Q: What surface does this minibinder cover on its target, a winged helix-turn-helix transcriptional regulator from Alphaproteobacteria?
Target sequence: MALYPVCVAYRGHPRLGKGLTVKPNNRSRCPINLSLEIWGDKWTLLIIRDMMFLEKRTYGEFLKSDEGISTNILADRLKMLTENGIIEQTNSTQTRSGSAYRLTRKGIGLLPVMAEIYIWSDAHLDLSDDLRNRIQEIKDDKAAFITAVAETLSKECD
Starting binder: DEFDRLIRRARTAARRGNQGLAYRYLYAAVRLRADSPSPEVKEEVLRRGRAIPGLDDETRRKFEEPAEKLFEEKAREQAEAARQ

Folding the sequences together gives this model.
């Protein structure tokens, strides 16, 4: 049986934000749509990639991404990821240039999604031989890859 | 068996030149064995990691030092729990 009934347009109670948080109306209660409201933007997944695979943790490190994220977008996306419990700030600094972050356990839970993005990209996009070779590690034993990456990321949560 | 699997994945990653991933597999293998933190288990884990060809010196140090510390920590925790 398909999962179509899970995505049928059932609408839950609308959430109205107080002055400290902005709560937009959700379009549907489909789990795919709900997830996209949090990380369905190219910048959010790139920040998560940087944290999971490139060991980036600070605002300044994220700003140096090859994709060229602007300061306004980066600040907004880090705030949104923090508010949704995907990342958390690890220092008490009041300046944005000194802010450091780590993935939460909820954020680490996106690792299987990131792995499938790599596998799909290998199957459907024109990638360099070096990239294909790196993705082969995932394809050879996806479960072991996810375990190993999650264990090293979880080291920071304890 | 899961330990052996993680060691094999570390060896493959090292052969492919991916030192970072090799370290991640080794760390996961250490975590798996540290639930039984005897000196004998520790020495076997260290022996198996040292035997992997192709690890650079940095990866070897990153593996060995945390393995020593994690085993020491887990042994202390189990001794503490046994007194209760």
């Amino acid at each position: 049986m398909a999962l179509y009934p899970v995505c049928v347009a059932y609408r839950g109670h609308p959430r109205l934000g107080k002055g400290l948080t902005v709560k937009p109306n959700n379009r549907s209660r489909c789990p795919i749509n709900l997830s996209l409201e949090i990380w369905g933007d190219k910048w959010t997944l790139l920040i998560i990639r940087d944290m999971m695979f490139l060991e980036k943790r600070t605002y300044g490190e994220f700003l140096k991404s090859d994709e060229g994220i602007s300061t306004n977008i980066l600040a907004d996306r880090l705030k949104m990821l923090t508010e949704n419990g995907i990342i958390e700030q690890t220092n008490s600094t009041q300046t944005r240039s000194g802010s450091a972050y780590r993935l939460t356990r909820k954020g680490i839970g996106l690792l299987p999604v990131m792995a499938e993005i790599y596998i799909w990209s290998d199957a459907h996009l024109d990638l360099s031989d070096d990239l294909r070779n790196r993705i082969q590690e995932i394809k050879d034993d996806k479960a072991a890859f996810i375990t190993a990456v999650a264990e090293t990321l979880s080291k920071e949560c304890d | 068996d899961e330990f052996d699997r993680l060691i094999r994945r570390a060896r493959t990653a090292a052969r492919r030149g991916n030192q970072g991933l090799a370290y991640r597999y080794l760390y996961a293998a250490v975590r798996l064995r540290a639930d039984s933190p005897s000196p004998e288990v520790k020495e076997e884990v260290l022996r198996r990691g040292r035997a992997i060809p192709g690890l650079d010196d940095e990866t070897r140090r990153k593996f060995e030092e945390p393995a020593e510390k994690l085993f020491e920590e887990k042994a202390r925790e189990q001794a503490e729990a046994a007194r209760q």

A: Mostly a helical stretch near the target's C-terminus, where the acidic Glu137, Asp140, Asp141 and Glu151 flank a nonpolar patch of Ala144, Phe145, Ala148 and Val149. The binder's first two helices lie against it. All structures and binding effects here come from computation, not measurement.

Q: The first design puts histidine in place of the binder's Arg9, which pairs with the target's Glu137 and Asp140, and arginine in place of Gly20, which has no lasting contact. What happens?

A: The pair is predicted to be harmless, but no gain, so neither is kept. His9 hydrogen-bonds to the target's Asp141, and Arg20 reaches its Glu55 and Phe53 backbone. That may just offset the salt bridges lost from binder positions 9 and 16.

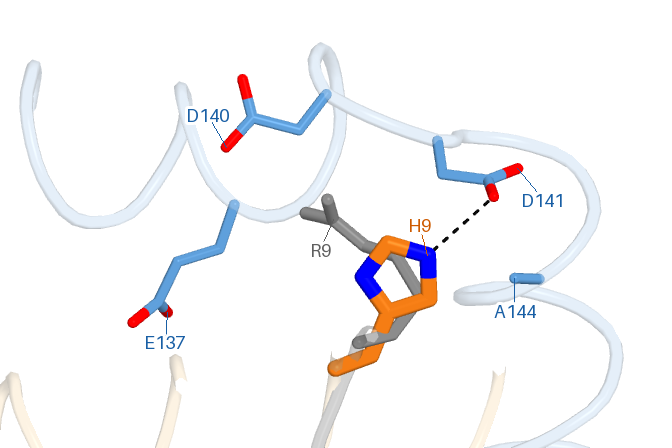
Histidine in place of Arg9 near the target's Glu137, Asp140 and Asp141, with the old side chain gray, the new orange and target residues blue. Throughout, dashed lines are the polar contacts of just the one model drawn; the discussion ignores those that don't recur across predictions.

Q: What about lysine in place of both Tyr23 and Arg24 on helix 2? The tyrosine hydrogen-bonds to the target's Lys155; the arginine bonds to its Thr152 and Met52 backbone while lying across Ala148 and Val149.

A: This is expected to be a much weaker binder. Lys23 finds no steady partner, and Lys24 trades the hydrogen bonds for a salt bridge to the target's Glu55. Positive charge alone apparently cannot replace arginine's branched tip, though either swap may be responsible.

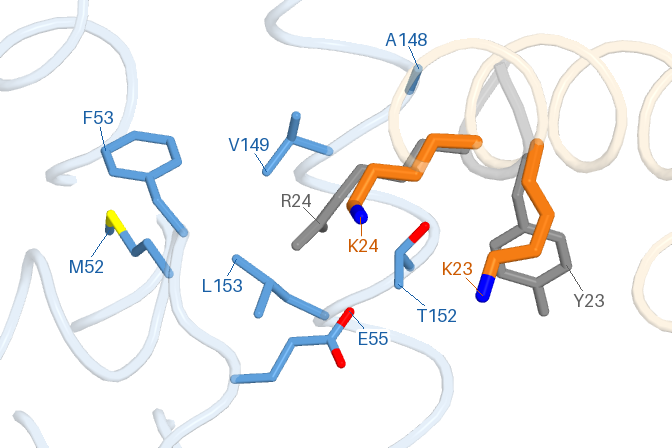
Lysine in place of Arg24 and Tyr23, with the target's Met52, Glu55 and Thr152.

Q: Suppose phenylalanine goes in place of Leu6, which grazes the target's Ala144, histidine in place of Arg9 again, and lysine in place of Arg31, which pairs with the target's Glu151?

A: The modelled interface improves, making this the current lead. Phe6 rests on the target's Ala144 and Thr147, His9 bonds to Asp141, and Lys31 keeps the salt bridge. The binder's Tyr25 also gains a bond to the Phe145 backbone. The larger ring plausibly covers the small target side chains better, but credit is shared.

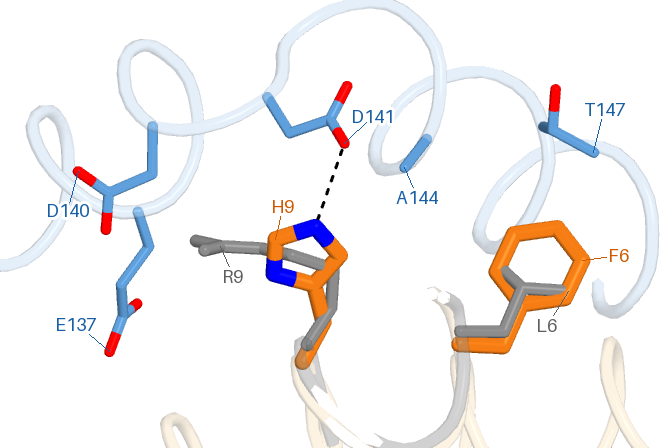
Histidine in place of Arg9 and phenylalanine in place of Leu6, beside the target's Asp141, Ala144 and Thr147.

Q: From there, take histidine in place of Arg16, tryptophan in place of Arg24 and glutamine in place of Ala28. Arg16 pairs with the target's Asp140, and the other two touch its Ala148.

A: The combination is predicted to be very harmful, and no reliable binding pose emerges. Losing both arginines and crowding Ala148 are possible causes, but there are no contacts to confirm them.

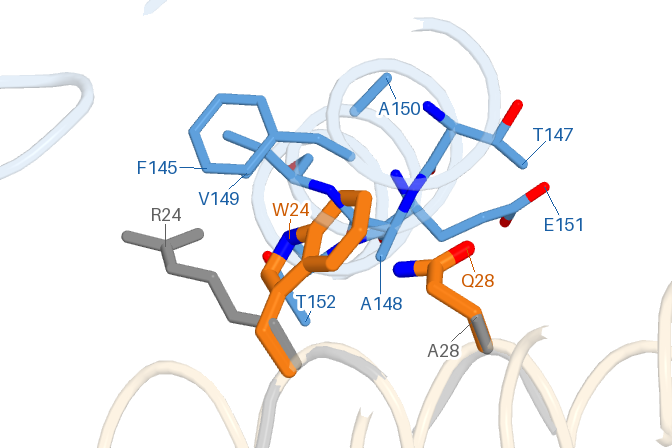
Tryptophan in place of Arg24 and glutamine in place of Ala28, overlaid on the earlier pose near the target's Ala148 and Thr152.

Q: How about tyrosine in place of Arg5, lysine in place of Arg16 and tyrosine in place of Leu21? The arginines pair with the target's Asp141 and Asp140, and the leucine touches its Glu137 and Phe145.

A: The modelled interface deteriorates sharply. Tyr5 hydrogen-bonds to Asp141 and Tyr21 to the target's Arg134 backbone, but Lys16 hardly reaches the acids, and the binder's Arg24 loses its bond to Thr152. The new contacts seem not to repay the lost aspartate salt bridges.

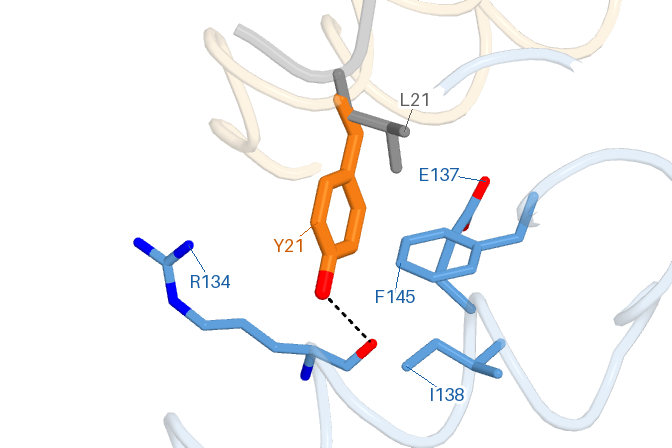
Tyrosine in place of Leu21, by the target's Arg134, Glu137 and Phe145.

Q: And glutamate in place of Arg16, which sits against the target's Glu137 and Asp140, with arginine in place of Lys31, the partner of its Glu151?

A: That is expected to hurt. Arg31 keeps the salt bridge, but Glu16 loses Asp140 and brings negative charge close to Glu137, so repulsion probably contributes.

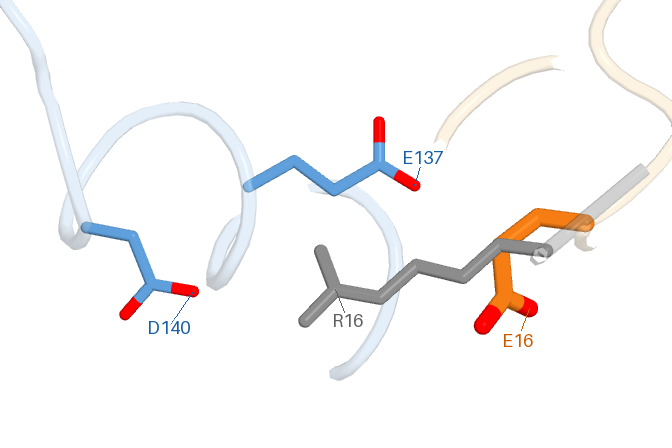
Glutamate in place of Arg16, next to the target's Glu137 and Asp140.

Q: Another design has phenylalanine in place of Tyr23, which bonds to the target's Lys155, arginine in place of Lys31 opposite Glu151, and leucine in place of Lys42, which makes no steady contact from helix 3.

A: It is expected to be a weaker binder. Arg31 still pairs with Glu151, and Leu42 stays off the target. Phe23 leans on the target's Thr152 but has no hydroxyl for Lys155. That loss may matter, although both designs restoring Arg31 fall behind.

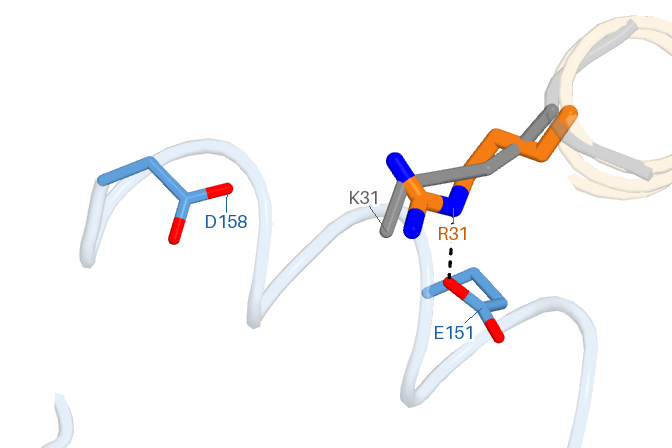
Arginine in place of Lys31, with the target's Glu151 and Asp158.

Q: What of serine in place of Ala13, which has no regular partner, and alanine in place of Pro66, which brushes the target's Lys155 from helix 4?

A: These swaps are predicted to be helpful, and both join the current lead. Ser13 hydrogen-bonds to the target's Glu137, while the binder's Asn18 loses its bond there. The small hydroxyl seems to suit that acid, though Ala66, clear of the target, could contribute by steadying its helix.

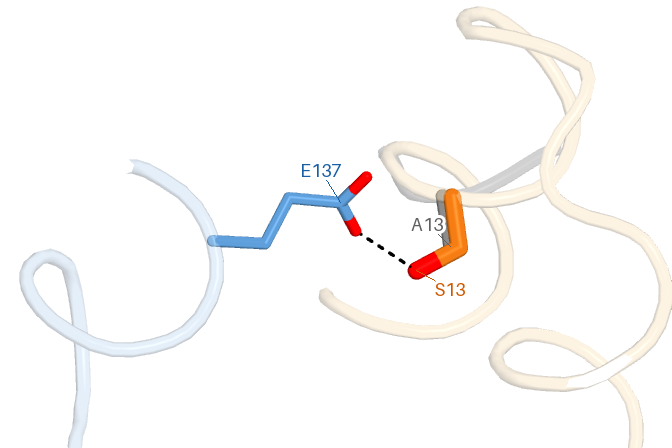
Serine in place of Ala13, facing the target's Glu137.

Q: Next come leucine in place of Phe6, tryptophan in place of Arg16 and lysine in place of Arg24. The old residues meet the target at Ala144 and Thr147, at Asp140, and at Met52 and Thr152, respectively.

A: They are expected to hurt badly. The binder has no dependable placement, perhaps because it gives up a ring and both arginines at once.

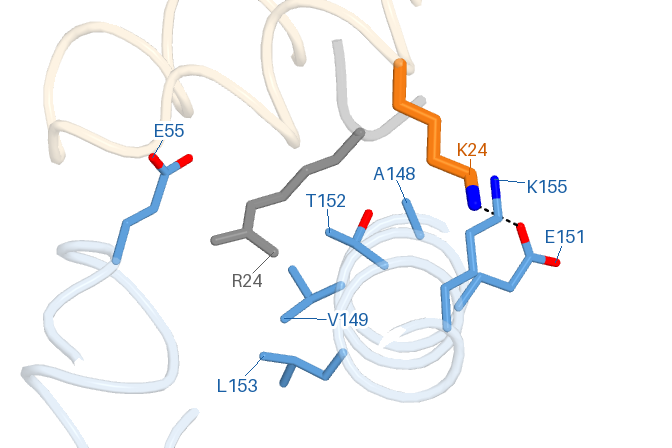
Lysine in place of Arg24, near the target's Glu55, Val149 and Thr152.

Q: Consider alanine in place of Phe6, which covers the target's Ala144, proline in place of Asn18, a loop residue skimming its Arg134 and Glu137, and phenylalanine in place of Tyr27, which lies on its Glu151, Thr152 and Lys155.

A: The set is predicted to be strongly harmful, leaving the pose uncertain. Alanine offers less surface, proline constrains the loop and phenylalanine lacks a hydroxyl, but their effects cannot be separated.

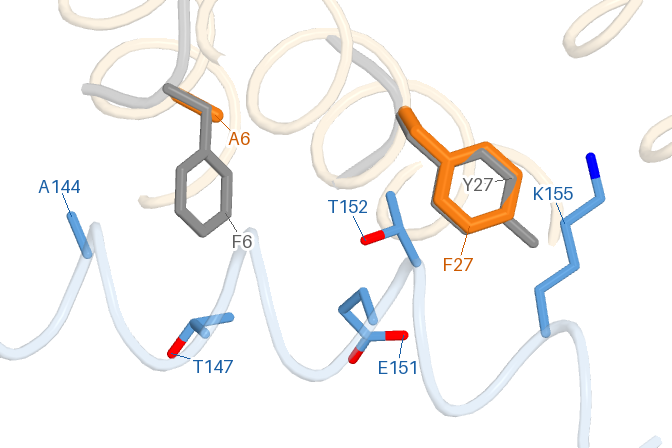
Phenylalanine in place of Tyr27 and alanine in place of Phe6, with the target's Ala144, Thr147, Glu151 and Lys155.

Q: What follows from leucine in place of Ser13, which bonds to the target's Glu137, and histidine in place of Arg24, which bonds to its Met52 and Thr152?

A: The modelled interface deteriorates greatly. Leu13 touches Glu137 but cannot bond to it, and the binder's Arg16 and Leu21 lose their packing there. His24 holds Thr152 but misses the Met52 backbone, probably for lack of reach.

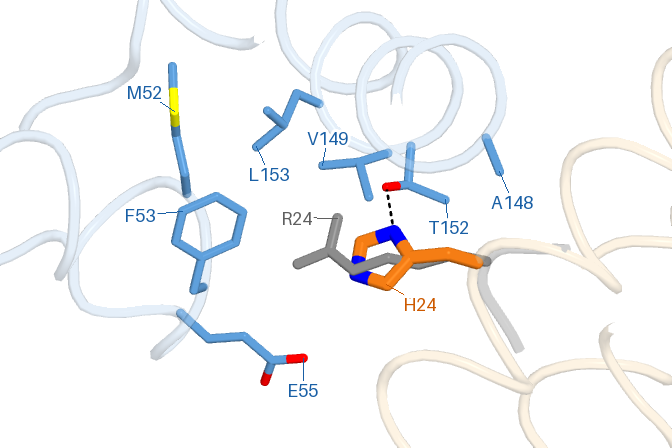
Histidine in place of Arg24, with the target's Met52, Val149 and Thr152.

Q: How do tryptophan in place of both Tyr23 and Tyr25, and histidine in place of Tyr27, fare? Tyr25 covers the target's Ala144, Phe145 and Ala148, while the others meet its Lys155.

A: A far weaker binder is expected, with no trustworthy pose. Aromatic character alone seems insufficient, and ring size or a hydroxyl may matter somewhere in this row.

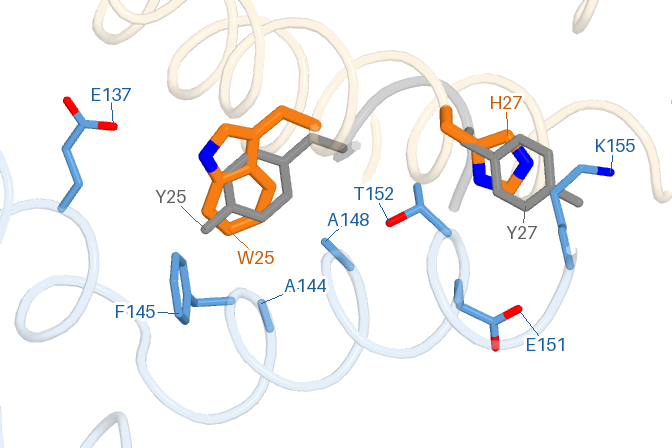
Tryptophan in place of Tyr25 and histidine in place of Tyr27, by the target's Phe145, Ala148 and Lys155.

Q: Now take leucine in place of Phe6, over the target's Ala144 and Thr147, with lysine in place of Tyr27 and phenylalanine in place of Lys31, which both touch its Glu151.

A: This is expected to hurt severely, and the docking is unresolved. Phenylalanine cannot form a salt bridge, and Lys27 might be repelled by the target's Lys155, but those are chemical guesses.

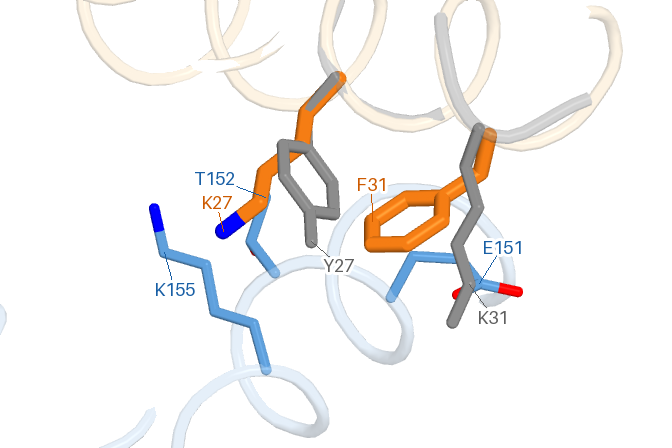
Lysine in place of Tyr27 and phenylalanine in place of Lys31, overlaid on the earlier pose beside the target's Glu151 and Lys155.

Q: What about tyrosine in place of Arg16, valine in place of Arg24 and histidine in place of Lys31? Their polar partners on the target are Asp140, Met52 and Thr152, and Glu151, respectively.

A: The modelled interface deteriorates by a wide margin. Tyr16 merely rests on the target's Glu137, Val24 on its Ala148 and Val149, and His31 offers Glu151 a hydrogen bond instead of a salt bridge. The binder's Tyr23 also lets go of Lys155. Packing apparently cannot replace these polar links.

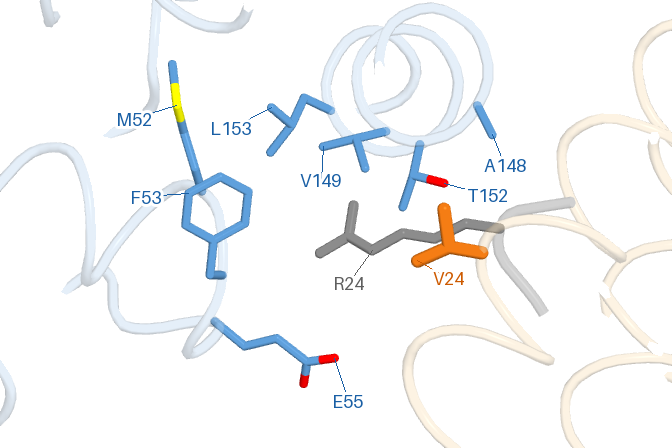
Valine in place of Arg24, with the target's Met52, Ala148, Val149 and Thr152.

Q: And serine in place of Asn18, which skims the target's Arg134 and Glu137, with arginine in place of Tyr25, over its Ala144, Phe145 and Ala148?

A: The pair is predicted to be highly harmful, with no convincing pose. A charge on that nonpolar patch is a plausible cause, though Ser18 cannot be excluded.

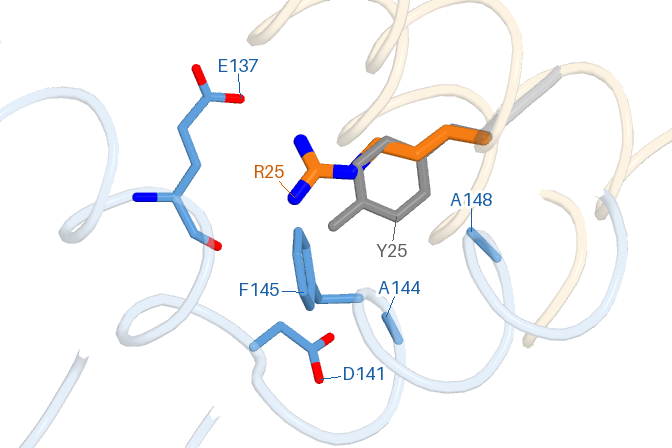
Arginine in place of Tyr25, overlaid on the earlier pose near the target's Ala144, Phe145 and Ala148.

Q: Which design is best overall?

A: The one carrying Phe6, His9, Ser13, Lys31 and Ala66. It is expected to be a much stronger binder than the start, and its interface is confidently predicted.
Final binder: DEFDRFIRHARTSARRGNQGLAYRYLYAAVKLRADSPSPEVKEEVLRRGRAIPGLDDETRRKFEEAAEKLFEEKAREQAEAARQ

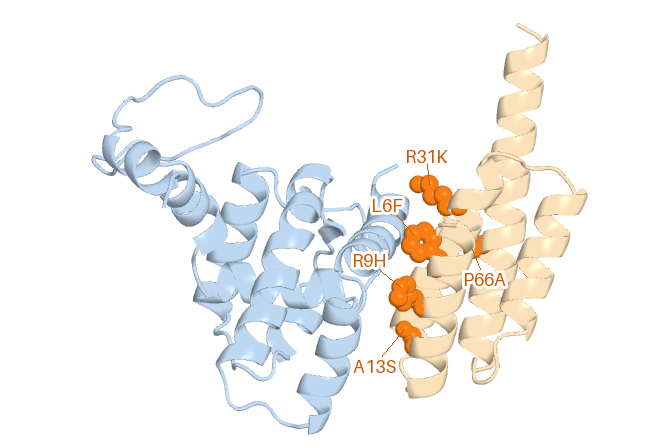
The final complex, with the target pale blue, the binder pale orange and side chains that differ from the start as orange spheres.

Q: So what does this target want from a binder?

A: On the binder's first helix, the predictions favor partners for the target's acids: Arg5 and His9 for Asp141, a small hydroxyl at 13 for Glu137, and Arg16 for Asp140. Beside them, Phe6 covers Ala144 and Thr147.

On the second helix, they favor Leu21, Tyr25 and a small Ala28 over the nonpolar patch, Tyr23 and Tyr27 by Lys155, and Lys31 opposite Glu151. Position 24 appears to need arginine, which spans the patch to bond with both Thr152 and the Met52 backbone.

They argue against replacing Arg16 or Arg24, even with lysine, and against acid near Glu137, charge over Phe145 or exchanging the tyrosines. Because every swap comes with others, these preferences are inferences rather than isolated effects.